The target was the carboxysome shell protein CsoS1 from Prochlorococcus marinus.

Target sequence (residues cited without a prefix): MASETMGIALGMIETRGLVPAIEAADAMTKAAEVRLIGREFVGGGYVTVLVRGETGAVNAAVRAGADACERVGDGLVAAHIIARPHREVEPALGNGNFLGQKD

Starting antibody Fv (heavy chain H: and light chain L:, each numbered sequentially): VH: EVQLQESGPSLVKPSQTLSLTCSVTGDSVANGLWSWIRKFPGNKLEYMGYIMLFGIKEYHPSLKSRISITRDTSKNQYYLQLNSVTTEDTATYYCARDPMEYWGQGTSVTVSS VL: DIVLTQSPATLSVTPGDSVSLSCRASQSADFFLHWYQQKSHESPRLLIKYARRSVSGIPSRFSGSGSGTDFTLSINSVETEDFGMYFCQQSYSDTFTFGGGTKLEIK

In silico complex, binder last:
Amino acid sequence: MASETMGIALGMIETRGLVPAIEAADAMTKAAEVRLIGREFVGGGYVTVLVRGETGAVNAAVRAGADACERVGDGLVAAHIIARPHREVEPALGNGNFLGQKD
Amino acid sequence: EVQLQESGPSLVKPSQTLSLTCSVTGDSVANGLWSWIRKFPGNKLEYMGYIMLFGIKEYHPSLKSRISITRDTSKNQYYLQLNSVTTEDTATYYCARDPMEYWGQGTSVTVSS
Amino acid sequence: DIVLTQSPATLSVTPGDSVSLSCRASQSADFFLHWYQQKSHESPRLLIKYARRSVSGIPSRFSGSGSGTDFTLSINSVETEDFGMYFCQQSYSDTFTFGGGTKLEIK
């Protein structure tokens, strides 16, 4: 039950480069009980780091991750929180395979 | 450099569907968060909604019954469809990439008989 | 959703003055608050992101402060090119919203 309800919130940090993404991911997972579900590489060297968890934990993680990656070469591009992603999205999020998520 | 450009009709009759296209260069619409915003006469901005990674979408509650935002990654475009328009939908429509550092130039749409 | 109330609605100043524009949120937006400038016949321009963070190409006279429910955009020594509309926007809740705007005009 607890593992199945780890949380439905989605936290995202987009970074300018891989090193800031690693810093963000590290800070996010240390700051709160969130699960890192993957990274997405996009054109121009941008990377998106994704976490799942309870809404409060995701908020704390995103705050910590944004602070961490900004200190690395102006690495913060964007930060987002989706409290309740639509259920149609859940299969893609559960896979953690960002490279296969092209529309 | 990311560039966005709106296209579509400048005049739409009441009860019809407004359809707009945002053409994007310099980034992929499959990634990031892509928005539609409109500016009413009187300098009021409304965030209409967005589409992002994995097809996640959110719409302003007042529009949810008649708005649709979609994308076509092969053309690198995303779209706004607003059904059953009234004169209150007359506005300048913008596409933008969040955080909104990059905006289209805007397209003026008048809803009139 | 989070309602953003900007004050004052209009601010009349002389070039060279320093000003502060207020944005108050109906509930916490944490640090997910952004400031835009819009001049007549132009697209909005992002000035400050995530409450306090600078944006490339924006003059250093623009700065932001605050978190939670109270946010401020400060313009140190207003220039004639700064007159226009200023909006705050939050991206904390699922439904993003804009404030009603503050018009900055020459006295």

All structures and effects on binding were computational predictions rather than measurements.

The first variant combined H:L33Q, L:Y92R and L:D94Y, and came out about level with the start in the prediction. H:Gln33 only grazed His80, against which the leucine had packed, and L:Arg92 lost the tyrosine's hydrogen bond to Asn59. L:Tyr94 found no stable partner. Gains elsewhere, including a hydrogen bond from H:Tyr50 to His80, may have offset these losses. The start remained the running best.

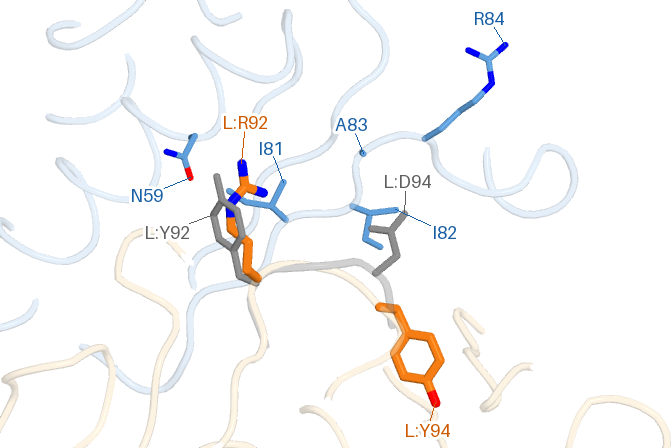
L:Y92R and L:D94Y near Asn59, Ile81 and Ile82, with old side chains in gray, new ones in orange and target residues in blue. Each close-up shows one of several predicted models, with close polar atoms joined by dashes; the text goes by what most predictions agree on, which may be fewer bonds.

The swaps L:F32M, L:R53F and L:D94E gave a better predicted binder. L:Met32 kept the phenylalanine's contacts with Ala79 and Ile81 and also reached His80. In CDR-L2, L:Phe53 still lay against Glu70 and Leu76 but gave up the arginine's salt bridges to Asp67 and Glu70, while the neighbouring L:Arg52 took over the pairing with Asp67. The loop may thus have gained a nonpolar cover for Leu76 while still answering the acidic helix. L:Glu94 merely brushed Arg84. All three swaps were carried forward.

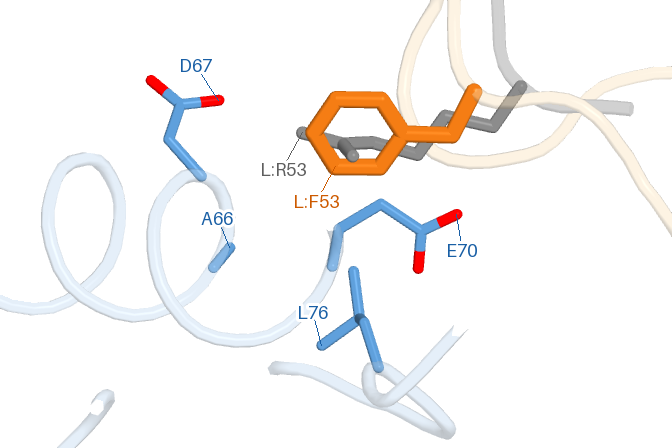
L:R53F beside target residues Asp67, Glu70 and Leu76.

With H:L33R, L:D30E, L:Y50W and L:F53L, the design came out far behind the running best in the prediction. It could not be placed reliably on the target, so its contacts were unknown. L:Tyr50 had rested on Leu76, Ala78 and Ala79 and hydrogen-bonded to the Ala79 backbone, a fit that the bulkier tryptophan may have been unable to reproduce.

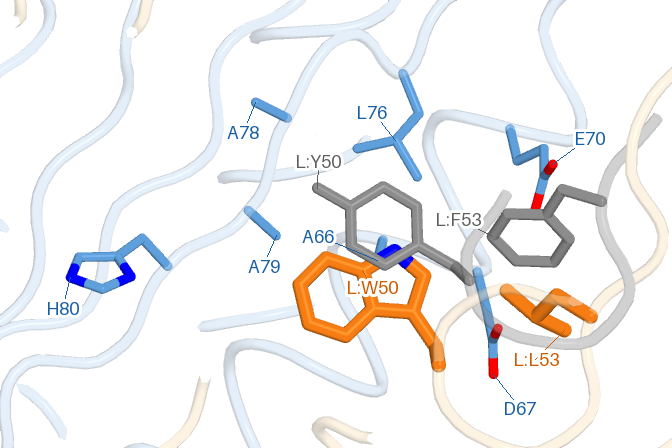
L:Y50W and L:F53L with target residues Glu70, Leu76, Ala78 and Ala79.

A variant carrying H:L33Q, H:M52A, H:K57T and L:F53R was a far poorer predicted binder, and no dependable binding mode emerged. H:Lys57 had made no lasting contact, whereas H:Leu33 had covered His80 and H:Met52 both Met12 and His80. A polar glutamine and a short alanine plausibly left these strand residues exposed, although restoring L:Arg53 may also have contributed.

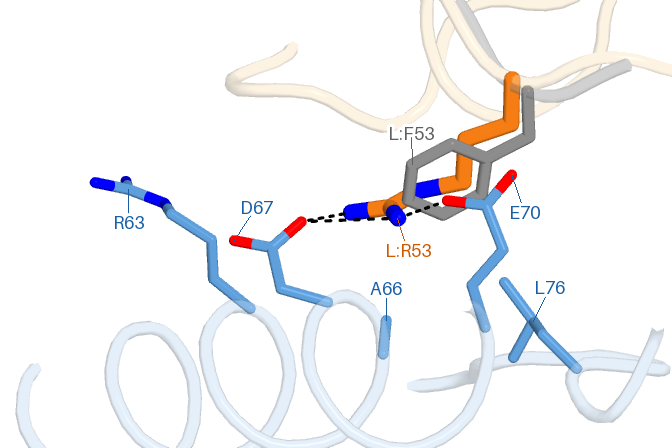
L:F53R with target residues Asp67, Glu70 and Leu76.

Introducing H:E58A, H:E101K, L:Y92F and L:F96Y put the design ahead in the prediction. L:Phe92 packed against Asn59 in place of the tyrosine's hydrogen bond, and L:Tyr96 skimmed His80 as its predecessor had. The heavy-chain swaps removed glancing contacts with His86 and Arg16 and made the binder more positive. These small contact changes did not explain the gain. The variant became the running best, with all four swaps retained.

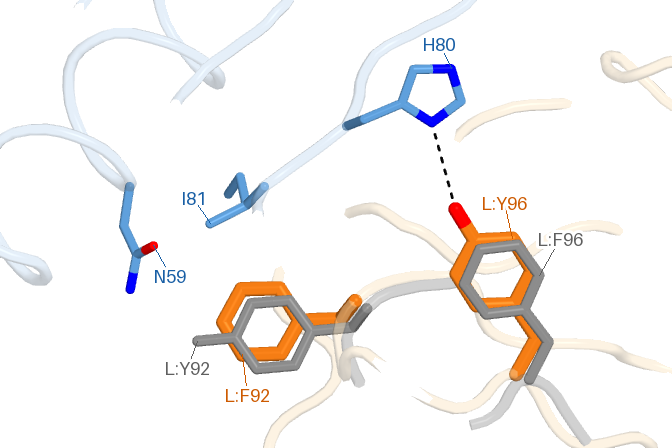
L:Y92F and L:F96Y near target residues Asn59, His80 and Ile81.

The combination of H:Y50R, L:D30N, L:F92L and L:Y96R was a poorer predicted binder. Neutral L:Asn30 exchanged the aspartate's salt bridge to Arg63 for hydrogen bonding to Asn59, and L:Leu92 moved from Asn59 to Ile81. L:Arg96 formed a hydrogen bond to His80, while H:Arg50 stayed marginal. The new bonds perhaps failed to repay the lost charge pair and the cost of drawing arginines out of water.

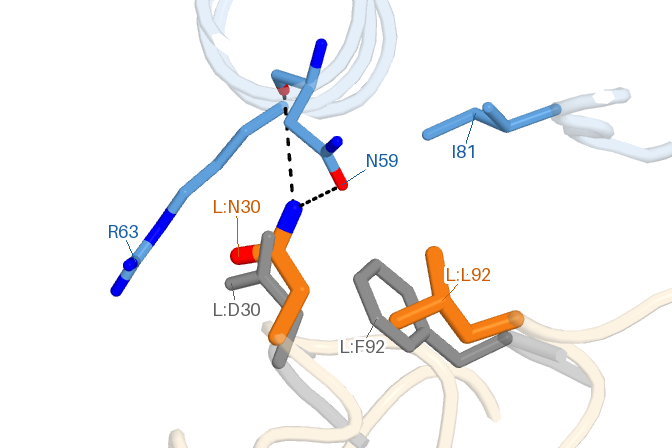
L:D30N and L:F92L with target residues Asn59, Arg63 and Ile81.

Next came H:R97H, L:Y50D and L:F92H, which fell far behind in the prediction and yielded no trustworthy complex. H:Arg97 had formed a salt bridge with Glu14, which a shorter, mostly neutral histidine would be unlikely to maintain. L:Asp50 also put a charge where an aromatic ring had met nonpolar Leu76, Ala78 and Ala79. Either change could have been costly.

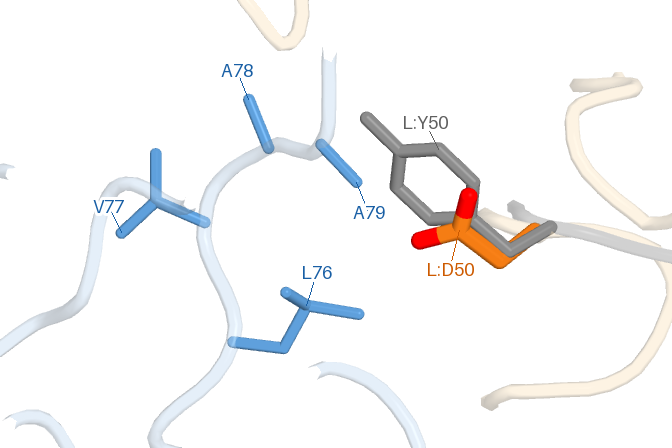
L:Y50D beside the target segment from Leu76 to Ala79.

Together, H:P99R, L:F31I and L:F53L made a much poorer predicted binder. The compact H:Pro99 had sat against Val77 and Ala78, which the arginine scarcely reached. L:Ile31 kept Arg63 but lost Val62 and Ala66, and L:Leu53 kept Glu70 but lost Asp67 and Leu76. The smaller aliphatic side chains apparently covered the target helix less well than flat rings, and new contacts elsewhere, such as H:Met100 with Val77, did not compensate.

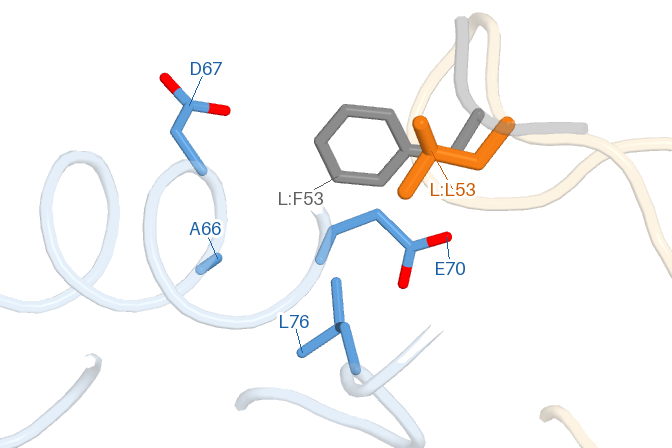
L:F53L with target residues Ala66, Asp67, Glu70 and Leu76.

The variant with H:M52T, H:F54W, H:D98H and L:F53H came out far behind in the prediction. The binder shifted on the target, and the larger H:Trp54 met Leu10, Ile82 and Val89 instead of Leu50 and Leu93. H:Thr52 lost the methionine's hold on Met12 and His80, L:His53 no longer reached Asp67, and H:His98 lacked even the aspartate's faint contacts. Resizing the side chains of CDR-H2 may have spoiled its fit to this hydrophobic surface.

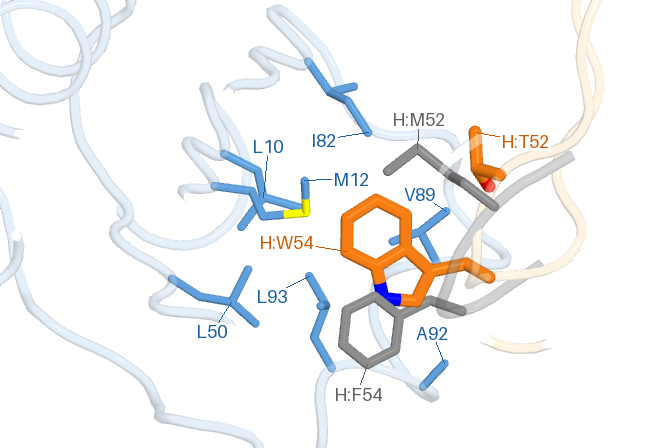
H:F54W and H:M52T among target residues Leu10, Met12, Leu50, Ile82, Val89 and Leu93.

Swapping in L:F31Q, L:Y50I and L:S54Y produced a far poorer predicted binder, whose position on the target was uncertain. L:Ser54 had been peripheral, near Glu70 and Asp74. Crowding there was possible, but the likelier cause was removal of the rings that had covered the helix at Val62, Arg63 and Ala66 and the strand at Ala78 and Ala79.

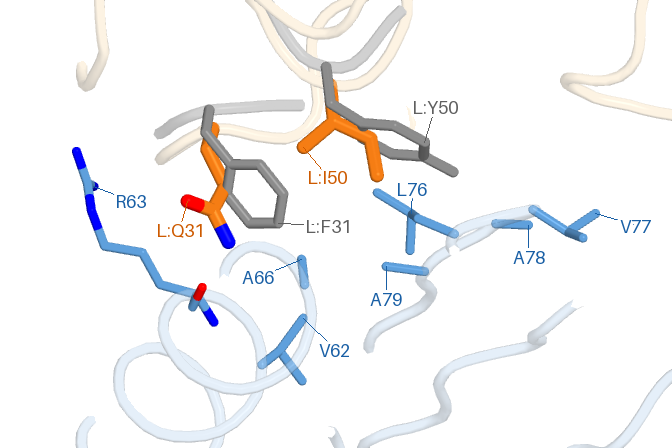
L:Y50I and L:F31Q with target residues Val62, Arg63, Ala66 and Leu76 to Ala79.

When L:M32L, L:Y50L and L:F53R were combined, the design dropped far behind in the prediction. L:Arg53 regained its salt bridges to Asp67 and Glu70. However, L:Leu50 lost Ala78 and the bond to the Ala79 backbone, which a leucine side chain cannot form, and L:Leu32 held Ile81 but not Ala79. Added charge pairs seemed a poor substitute for a close fit along the strand.

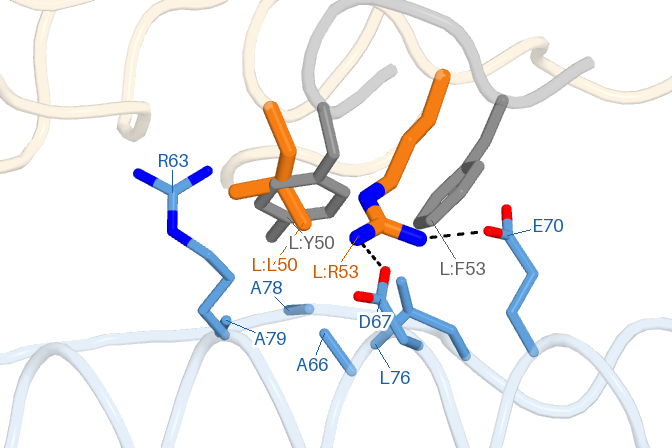
L:F53R and L:Y50L near target residues Asp67, Glu70, Leu76 and Ala79.

The set H:D98L, L:F31W and L:Y50T gave a much poorer predicted binder. L:Trp31 preserved the phenylalanine's helix contacts and added Ala79, and H:Leu98 lost only slight contacts. The small L:Thr50, by contrast, left the strand and barely reached Leu76, from which L:Phe53 also withdrew. Loss of the tyrosine was the most plausible cause, though it was not tested alone.

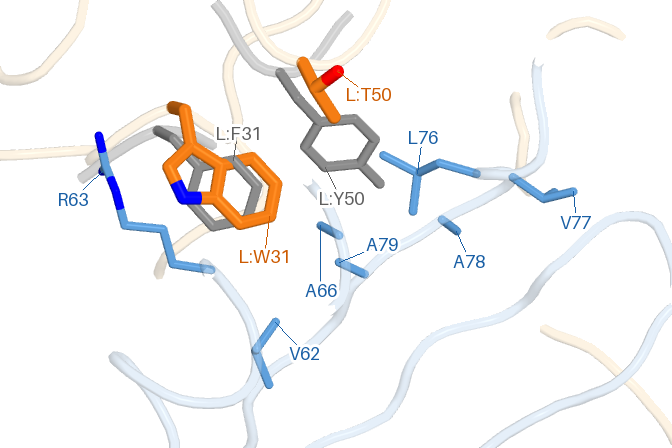
L:F31W and L:Y50T with target residues Val62, Arg63, Ala66, Leu76 and Ala79.

A variant bearing H:L53I, L:K49V and L:Y50L came out far behind in the prediction, with no credible placement on the target. H:Leu53 had lacked a stable partner. The framework residue L:Lys49, despite lying near the like-charged Arg16, had hydrogen-bonded to the Leu76 backbone, as L:Tyr50 had to that of Ala79. Purely aliphatic replacements probably removed this anchoring.

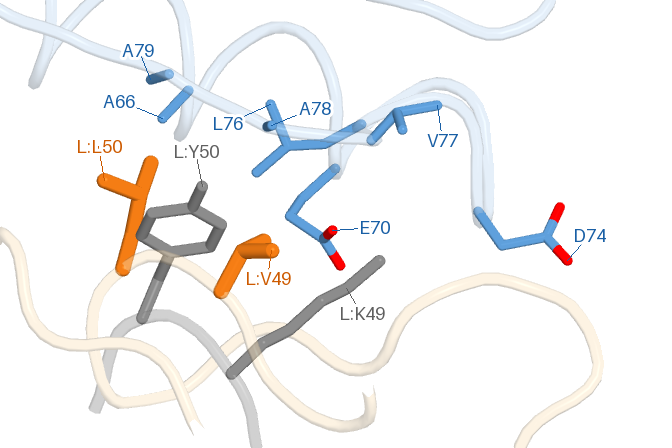
L:Y50L and L:K49V beside target residues Asp74 and Leu76 to Ala79.

With H:D27E, L:F31L and L:K49S, the antibody was a far poorer predicted binder. It docked differently, with L:Leu31 against Leu18 and Val19 rather than Val62, Arg63 and Ala66. The short L:Ser49 lost the lysine's bond to Leu76. Since neither H:Asp27 nor H:Glu27 engaged the target, the light-chain swaps were the likelier cause, even with L:Tyr50 retained.

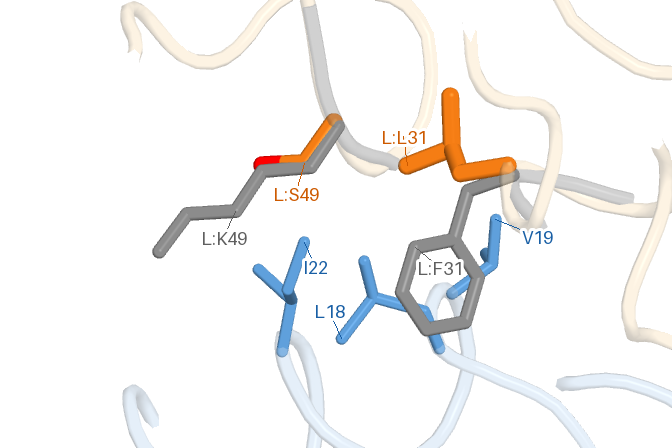
L:F31L and L:K49S with target residues Leu18, Val19 and Ile22, the earlier binder superposed on the variant's pose.

The swaps H:L33F, H:R97I and L:F92L left the design behind in the prediction. H:Phe33 packed against His80 as the leucine had, but H:Ile97 forfeited the salt bridge to Glu14, and L:Leu92 only brushed Asn59 and Ile81. Both the missing charge pair and the looser packing may have counted.

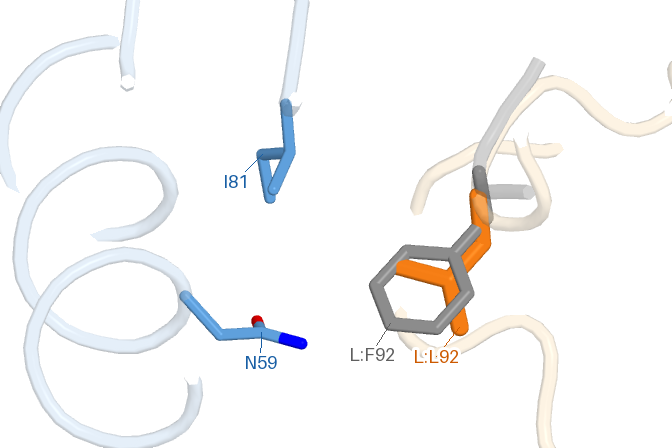
L:F92L with target residues Asn59 and Ile81.

The best design overall was the fifth variant, which carried H:E58A, H:E101K, L:F32M, L:R53F, L:Y92F, L:D94E and L:F96Y. It was a far better predicted binder than the start, although its interface was modelled with only moderate confidence.

Final design: VH: EVQLQESGPSLVKPSQTLSLTCSVTGDSVANGLWSWIRKFPGNKLEYMGYIMLFGIKAYHPSLKSRISITRDTSKNQYYLQLNSVTTEDTATYYCARDPMKYWGQGTSVTVSS VL: DIVLTQSPATLSVTPGDSVSLSCRASQSADFMLHWYQQKSHESPRLLIKYARFSVSGIPSRFSGSGSGTDFTLSINSVETEDFGMYFCQQSFSETYTFGGGTKLEIK

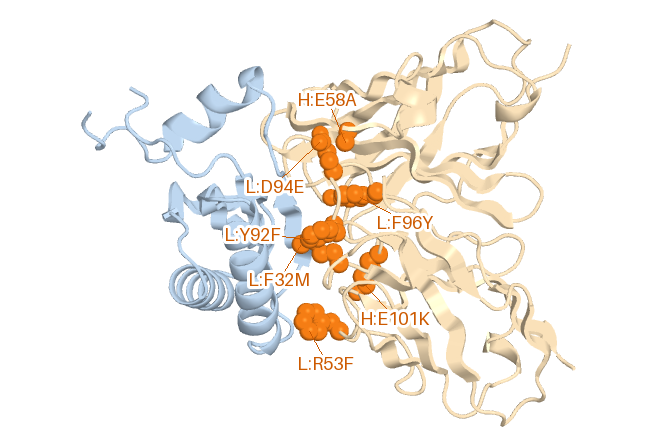
The final complex, with the target in pale blue, the binder in pale orange and side chains that differ from the start as orange spheres.

The predictions favored a binder that covered the target from Leu76 to Ile81, along with the adjacent helix, using aromatic and other nonpolar side chains. Because swaps always came in groups, each position's role remained an inference. The strongest case was for L:Tyr50, which combined ring packing with a backbone hydrogen bond; every variant replacing it fell far behind. Around it, the preferred design placed L:Phe31 and L:Phe53 on the helix, L:Phe92 at Asn59 and flexible L:Met32 on the strand. In the heavy chain, it kept hydrophobic H:Leu33, H:Met52 and H:Phe54 over His80, Met12, Leu50 and Leu93, and compact H:Pro99 at Val77 and Ala78.

The favored polar contacts paired H:Arg97 with Glu14, L:Asp30 with Arg63, L:Arg52 with Asp67 and L:Lys49 with the Leu76 backbone. The predictions disfavored variants that traded the light-chain rings on the helix and strand for smaller or polar residues, shortened H:Met52 or L:Lys49, or neutralized H:Arg97 or L:Asp30. Extra salt bridges did not rescue predicted binding once the packing around Ala78 and Ala79 had been lost.